Side-chain swaps in a minibinder against a repressor protein

The target is a repressor protein from the Terrabacteria group.

Target sequence: MDELKAIRAKNKFTCEYMADHLNISKPFYWQIENGKRRLSYKMAVKIAKVFNLKPDDIFYEDFKNKD

Starting binder sequence: SSKAKRLLKEALALVRKVKKEGLEGEDLEDELEDTAIEIVAEIKKEEKKDPSLKKLRKAMKDGGDKALYEGRKSGDIKKAARKFENFIKKLLAQ

Folding the sequences together gives this model.
Amino acid sequence: MDELKAIRAKNKFTCEYMADHLNISKPFYWQIENGKRRLSYKMAVKIAKVFNLKPDDIFYEDFKNKD
Amino acid sequence: SSKAKRLLKEALALVRKVKKEGLEGEDLEDELEDTAIEIVAEIKKEEKKDPSLKKLRKAMKDGGDKALYEGRKSGDIKKAARKFENFIKKLLAQ
């Protein structure tokens, strides 16, 4: 997830900050950010809210071919 | 503490409810994930009133994810649900 990593870095948030705000473990967040774990739409919404964005602002490439 | 026990009993009830819904595969995985997040969020709310709950929140967050991961690794999401339930029961027995 290169776009997610870039947006997090621009906001100067650590992976730990993201995990804490999402109420998930740090390994769970790391797996999402690095494409090692399936991204549910509910999780995409939660992540986007951290940045005051919509899921498509971050995850467009991940969703454009989804059922 | 009595508040920690109440939160763990509520968490256990939520997981048991999810197990009874008849979900399978990705639907079950997503519902378990969402339930684990909700449980941590509820503990976090109570932690604002009682900072001693910080250890419970961290244990639930890290241990809950580990239990779900170990179950998912088997390819059997129902096993992940059982491991998550057993993890909560173990915390409650302390």
């Amino acid at each position: 997830m290169d776009e997610l990593k870039a947006i997090r870095a621009k906001n100067k948030f650590t992976c730990e900050y993201m995990a804490d705000h999402l109420n998930i473990s740090k390994p769970f967040y790391w797996q999402i950010e690095n494409g090692k774990r399936r991204l549910s739409y509910k999780m995409a919404v939660k992540i986007a809210k951290v940045f005051n964005l919509k899921p498509d602002d971050i995850f467009y490439e991940d969703f454009k071919n989804k059922d | 503490s009595s508040k920690a026990k109440r939160l763990l009993k509520e968490a256990l009830a939520l997981v048991r409810k999810v197990k009874k819904e008849g979900l399978e595969g990705e639907d079950l995985e997503d519902e378990l994930e969402d339930t684990a997040i909700e449980i941590v969020a509820e503990i976090k709310k109570e932690e604002k009133k009682d900072p001693s709950l910080k250890k419970l929140r961290k244990a639930m967050k890290d241990g809950g994810d580990k239990a779900l991961y170990e179950g998912r690794k088997s390819g059997d999401i129902k096993k992940a649900a059982r491991k998550f339930e057993n993890f909560i029961k173990k915390l409650l027995a302390q």

Every structure and outcome here reflects a computed view of the interface, not a laboratory measurement.

Variant 1. The binder takes glycine in place of Val40, which rests against the target's Asn23. Predicted affinity falls sharply, and the starting design remains the running best. Gly40 hardly reaches Asn23, and binder Lys44 loses its hydrogen bonds to the target, although binder Arg57 gains one. Removing the side chain probably costs both packing and helix stability.

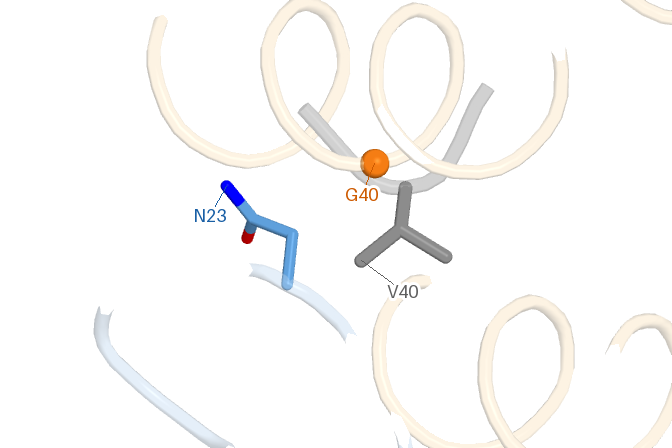
Glycine in place of Val40 beside target Asn23, with the old side chain gray, the new residue orange and the target's residues blue. Dashes in these pictures mark polar contacts in a single prediction; the text goes by what most predictions agree on, which may be fewer bonds.

Variant 2. Histidine goes in place of Ile37, which lies against target Ile24 and Lys46. The predicted effect is strongly negative, so isoleucine stays. His37 keeps Ile24 but trades Lys46 for the target's Phe28 and Met43. A polar ring likely suits this largely nonpolar patch less well than a branched hydrocarbon.

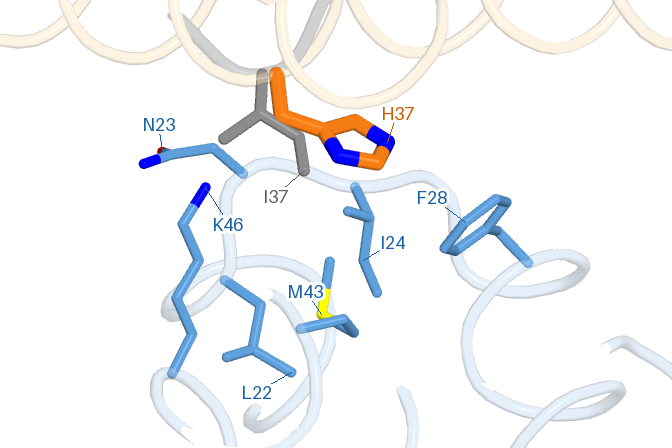
Histidine in place of Ile37, with target Ile24, Phe28, Met43 and Lys46.

Variant 3. This swap puts alanine in place of Lys61, which forms a salt bridge with target Asp20 and stretches across Asn23, Ile24 and Ser25. It is predicted to diminish binding and is dropped. Alanine only grazes Ile24 and Ser25, apparently too short to replace lysine's contacts.

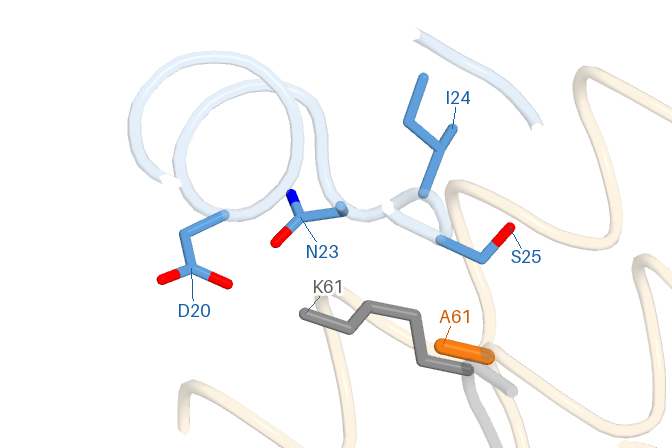
Alanine in place of Lys61, with target Asp20, Asn23, Ile24 and Ser25.

Variant 4. Arginine goes in place of Glu33, which touches target Phe28, and glutamate in place of Asp34, which pairs with target Lys42 and Lys46. Predicted affinity rises, making this the running best. Arg33 retains Phe28, despite lying near the target's positive Arg37. Glu34 leans on Lys42 and bridges to Lys46, while binder Tyr69 settles against Arg37. Longer side chains may fit better here, but neither swap can be credited alone.

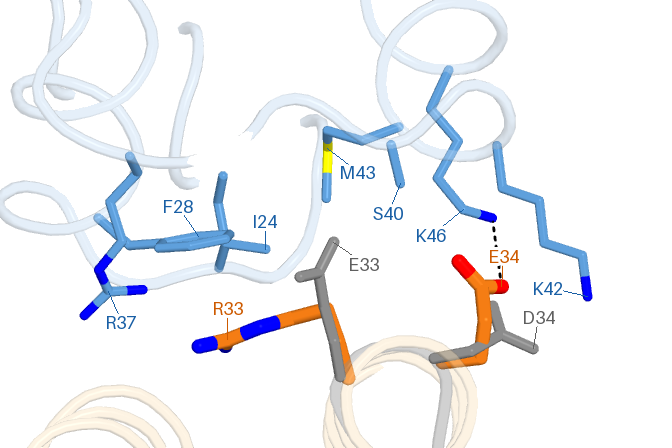
Arginine in place of Glu33 and glutamate in place of Asp34, with target Phe28, Arg37, Lys42 and Lys46.

Variant 5. Proline stands in place of Ile37, the neighbor of target Ile24 and Lys46. The swap is computed to be highly unfavorable and is discarded. The model finds no reliable arrangement for the complex, so new contacts cannot be assigned. Proline, lacking a backbone amide hydrogen, probably disrupts the binder's second helix.

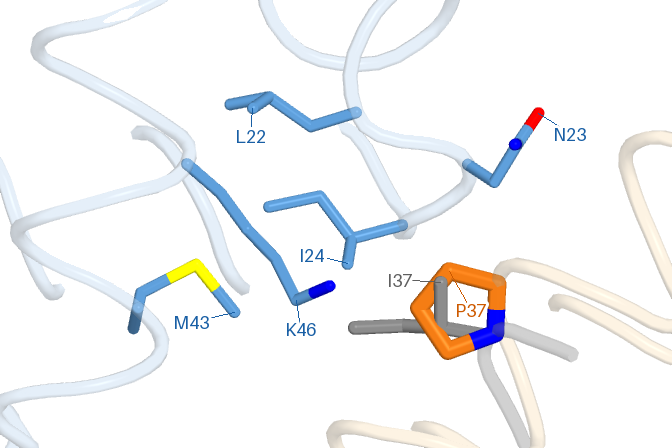
Proline in place of Ile37, laid onto the earlier design's pose beside target Ile24, Met43 and Lys46.

Variant 6. The binder receives alanine in place of Glu26, which lies along target Arg38 and pairs with its charge. Predicted affinity falls, and glutamate is retained. Ala26 scarcely meets Arg38, suggesting that the lost packing, the salt bridge or both are useful.

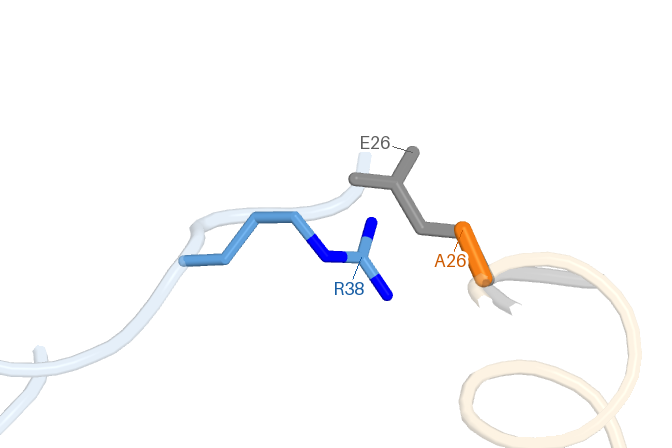
Alanine in place of Glu26, with target Arg38.

Variant 7. Glutamate goes in place of Arg72, which has no consistent target contact in the running best. The swap is predicted to boost binding and is carried forward. Glu72 forms a salt bridge with target Arg37, so reversing the charge seems to turn an idle position into an attractive one.

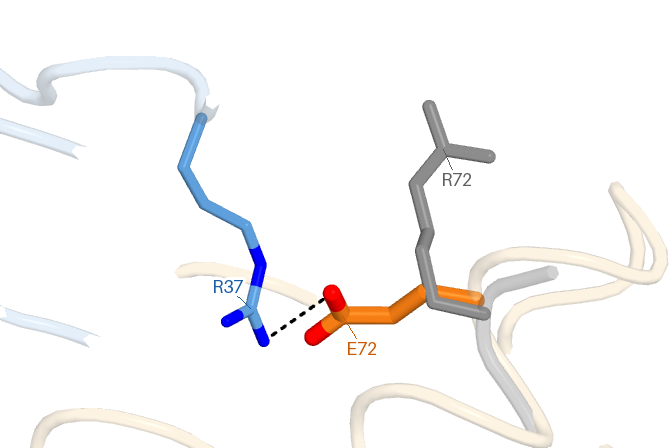
Glutamate in place of Arg72, with target Arg37.

Variant 8. Methionine in place of Glu26 accompanies aspartate in place of Glu34. Glu26 pairs with target Arg38, while Glu34 spans target Lys42 and Lys46. The predicted effect is negative, and neither is kept. Met26 touches Arg38 without a salt bridge, and Asp34 bridges only to Lys42. Losing the charge pair with either Arg38 or Lys46 could be responsible.

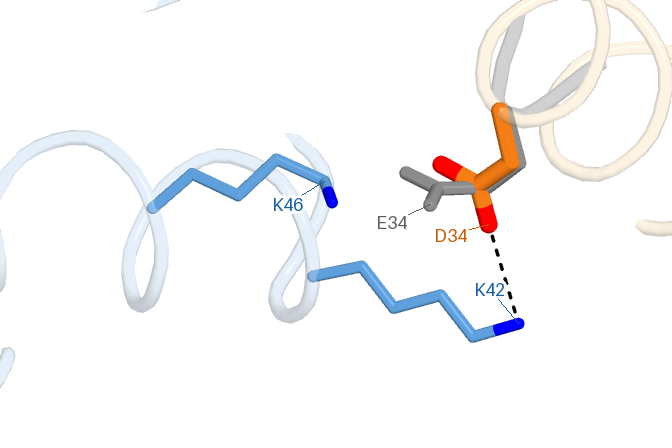
Aspartate in place of Glu34, with target Lys42 and Lys46.

Variant 9. Alanine stands in place of Val40, which contacts target Asn23. The swap is computed to be favorable and joins the running best. Ala40 preserves that contact. Binder Arg33 now reaches target Met43, binder Arg57 hydrogen-bonds to the backbone of target Asp20, and binder Lys44 takes over Lys61's salt bridge to Asp20 while releasing Asn23. A methyl group plausibly leaves these neighbors room while supplying the packing and helix stability that glycine lacks.

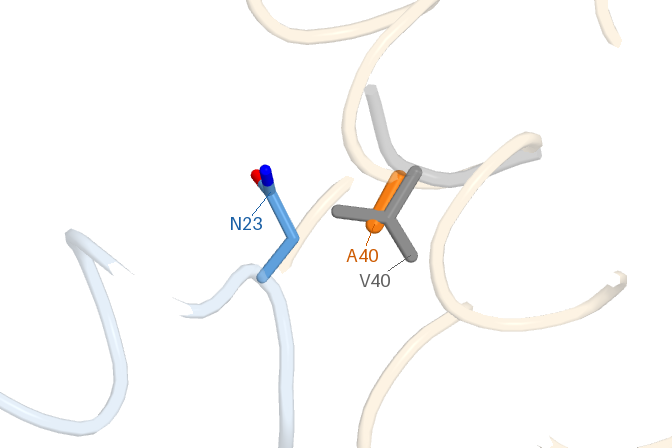
Alanine in place of Val40, with target Asn23.

Variant 10. The binder takes threonine in place of Arg57, which bonds to target Asp20 and Asn23, and tyrosine in place of Lys61, which covers target Asn23 through Ser25. Predicted affinity falls steeply, and both swaps are dropped. Thr57 has no lasting target contact. Tyr61 hydrogen-bonds to Asn23 but gives up Ser25 and a bond to the backbone of target Ile24. Disruption of this polar network is the likely cause, though each swap's share is unknown.

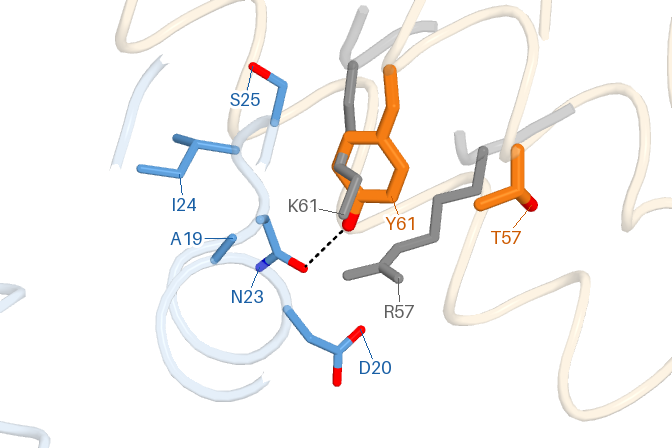
Threonine in place of Arg57 and tyrosine in place of Lys61, with target Asp20, Asn23, Ile24 and Ser25.

Variant 11. Tyrosine goes in place of Ile37, which meets target Ile24 and Lys46, and asparagine in place of Ala40, which meets target Asn23. The pair is predicted to diminish binding, so the running best stands. Tyr37 keeps Lys46 but leaves Ile24 for target Leu22 and Asn23. Asn40 hydrogen-bonds to the Asn23 backbone, while binder Arg57 loses its bond to that residue. Added bulk at either position may crowd the site.

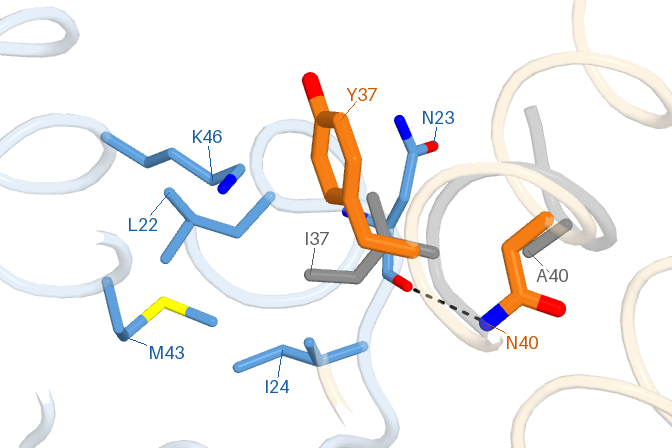
Tyrosine in place of Ile37 and asparagine in place of Ala40, with target Leu22, Asn23, Ile24 and Lys46.

Variant 12. This swap puts glutamate in place of Ala40, next to target Asn23. The predicted effect is strongly negative, and alanine stays. Glu40 still touches Asn23, but binder Arg57 loses its salt bridge and hydrogen bond to target Asp20. The larger, acidic side chain may draw Arg57 away from its partner.

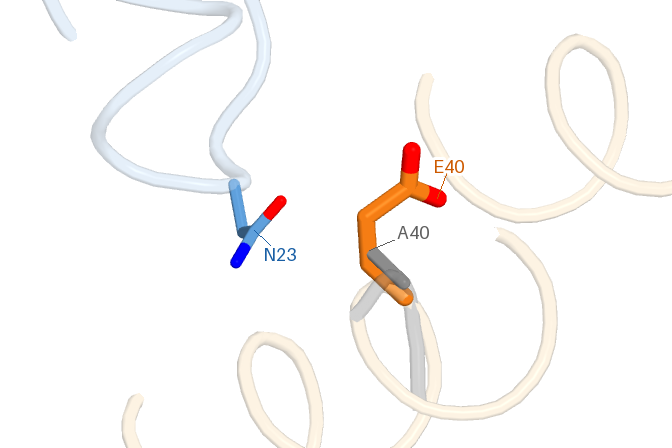
Glutamate in place of Ala40, with target Asn23.

Variant 13. Methionine in place of Glu26, a salt-bridge partner of target Arg38, comes with isoleucine in place of Ala41, which only brushes target Asn23. Predicted affinity is essentially unchanged, and neither is adopted. Met26 rests on Arg38 without pairing charges, and Ile41 meets Asn23 more fully. A gain may offset a loss, or both swaps may matter little.

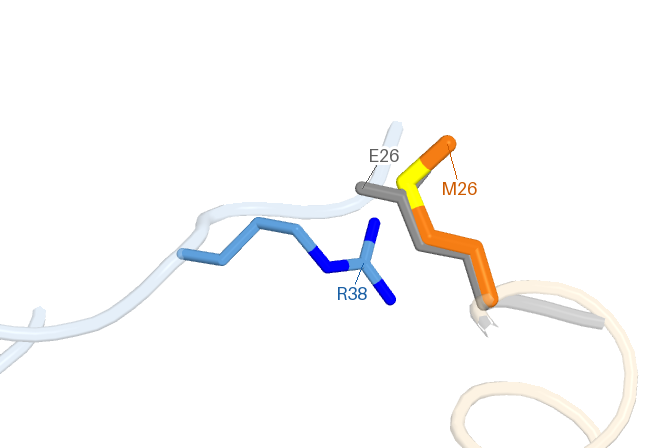
Methionine in place of Glu26, with target Arg38.

Variant 14. Tryptophan goes in place of Tyr69, which lies against target Arg37. The predicted effect is about neutral, so tyrosine remains. Trp69 makes the same contact, suggesting that either aromatic ring gives the arginine an adequate surface.

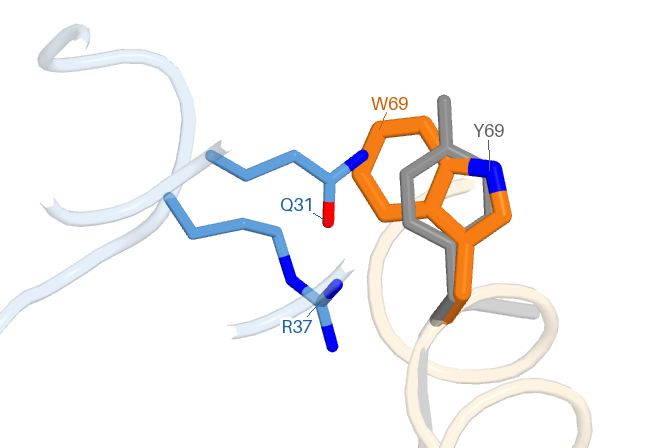
Tryptophan in place of Tyr69, with target Gln31 and Arg37.

Variant 15. The binder receives tyrosine in place of Glu34 and valine in place of Glu72, replacing the salt-bridge partners of target Lys46 and Arg37, respectively. The combination is computed to be very unfavorable and is discarded. Tyr34 touches target Lys42 and hydrogen-bonds to target Ser40, but Val72 makes no stable contact, and binder Tyr69 leaves Arg37. Removing both acids from opposite a positive surface probably accounts for the decline.

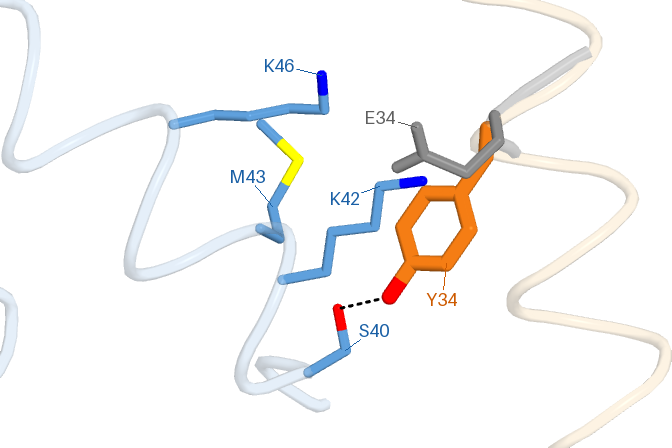
Tyrosine in place of Glu34, with target Ser40, Lys42, Met43 and Lys46.

Variant 16. Threonine stands in place of Glu29, which pairs with target Arg38. Predicted affinity holds roughly level, and the swap is not kept. Thr29 hardly reaches Arg38. The lost bridge may be dispensable because binder Glu26 and Asp30 engage the same arginine.

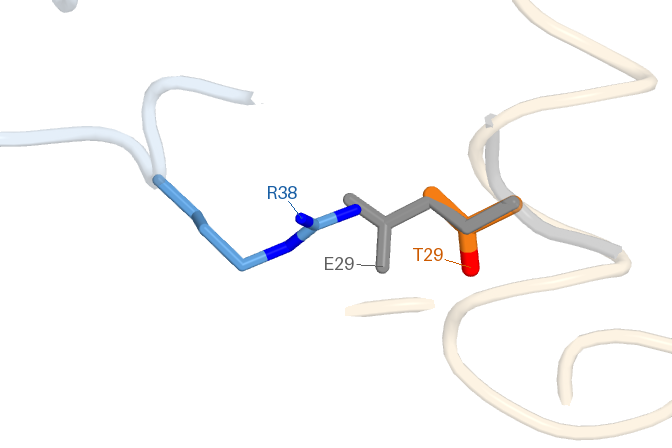
Threonine in place of Glu29, with target Arg38.

Variant 17. Aspartate goes in place of Glu29, which bridges to target Arg38, and asparagine in place of Asp65, which contacts target Ser25, Phe28 and Arg37. Computed binding changes little, leaving the running best as it is. Asp29 keeps its bridge. Asn65 retains Phe28, loses Ser25 and exchanges a salt bridge with Arg37 for a hydrogen bond. New contacts, such as binder Tyr69 with target Gln31, may compensate.

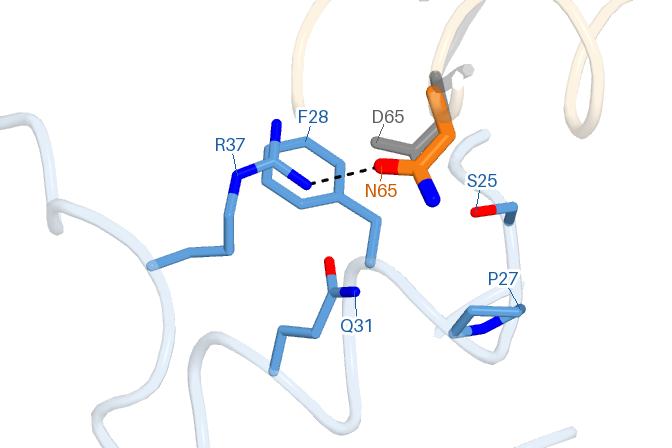
Asparagine in place of Asp65, with target Ser25, Phe28, Gln31 and Arg37.

The overall best is variant 9, which differs from the start by Arg33, Glu34, Ala40 and Glu72. Its interface is modelled with confidence, and its predicted binding is far better than the starting design's.

Final binder sequence: SSKAKRLLKEALALVRKVKKEGLEGEDLEDELRETAIEIAAEIKKEEKKDPSLKKLRKAMKDGGDKALYEGEKSGDIKKAARKFENFIKKLLAQ

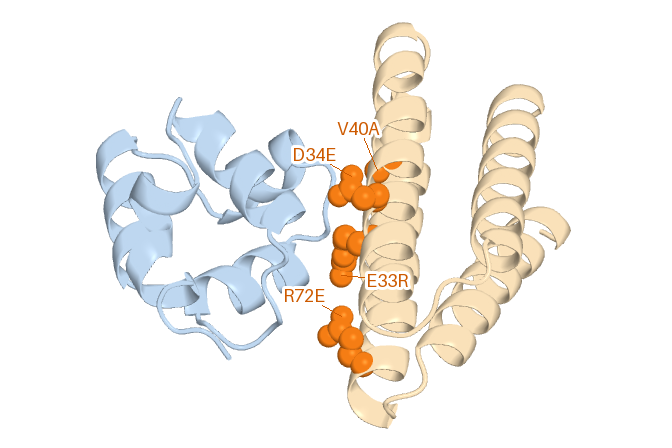
The whole final complex, with the target pale blue, the binder pale orange and side chains that differ from the start as orange spheres.

The predictions favor a binder whose second and third helices meet the target's positive residues with acids: Glu34 for Lys46, Glu72 for Arg37, and Glu26 with Asp30 for Arg38. Binder Arg33, against target Phe28 and Met43, is supported only in combination with Glu34. Position 29 tolerates losing its charge, and position 69 accepts tyrosine or tryptophan. Methionine at 26 and asparagine at 65 each appear in a roughly neutral pair of swaps.

Along the target's Asp20 to Ser25, the predictions favor a branched, nonpolar side chain at binder position 37, a small, helix-forming alanine at 40, and long, positive hydrogen-bond donors at 44, 57 and 61, though Lys44 is supported by its contacts alone. They disfavor histidine or proline at 37, glycine or glutamate at 40, and trimming 26 or 61 to alanine. They also weigh against enlarging 37 and 40 together, and against removing the charges at both 57 and 61 or at both 34 and 72.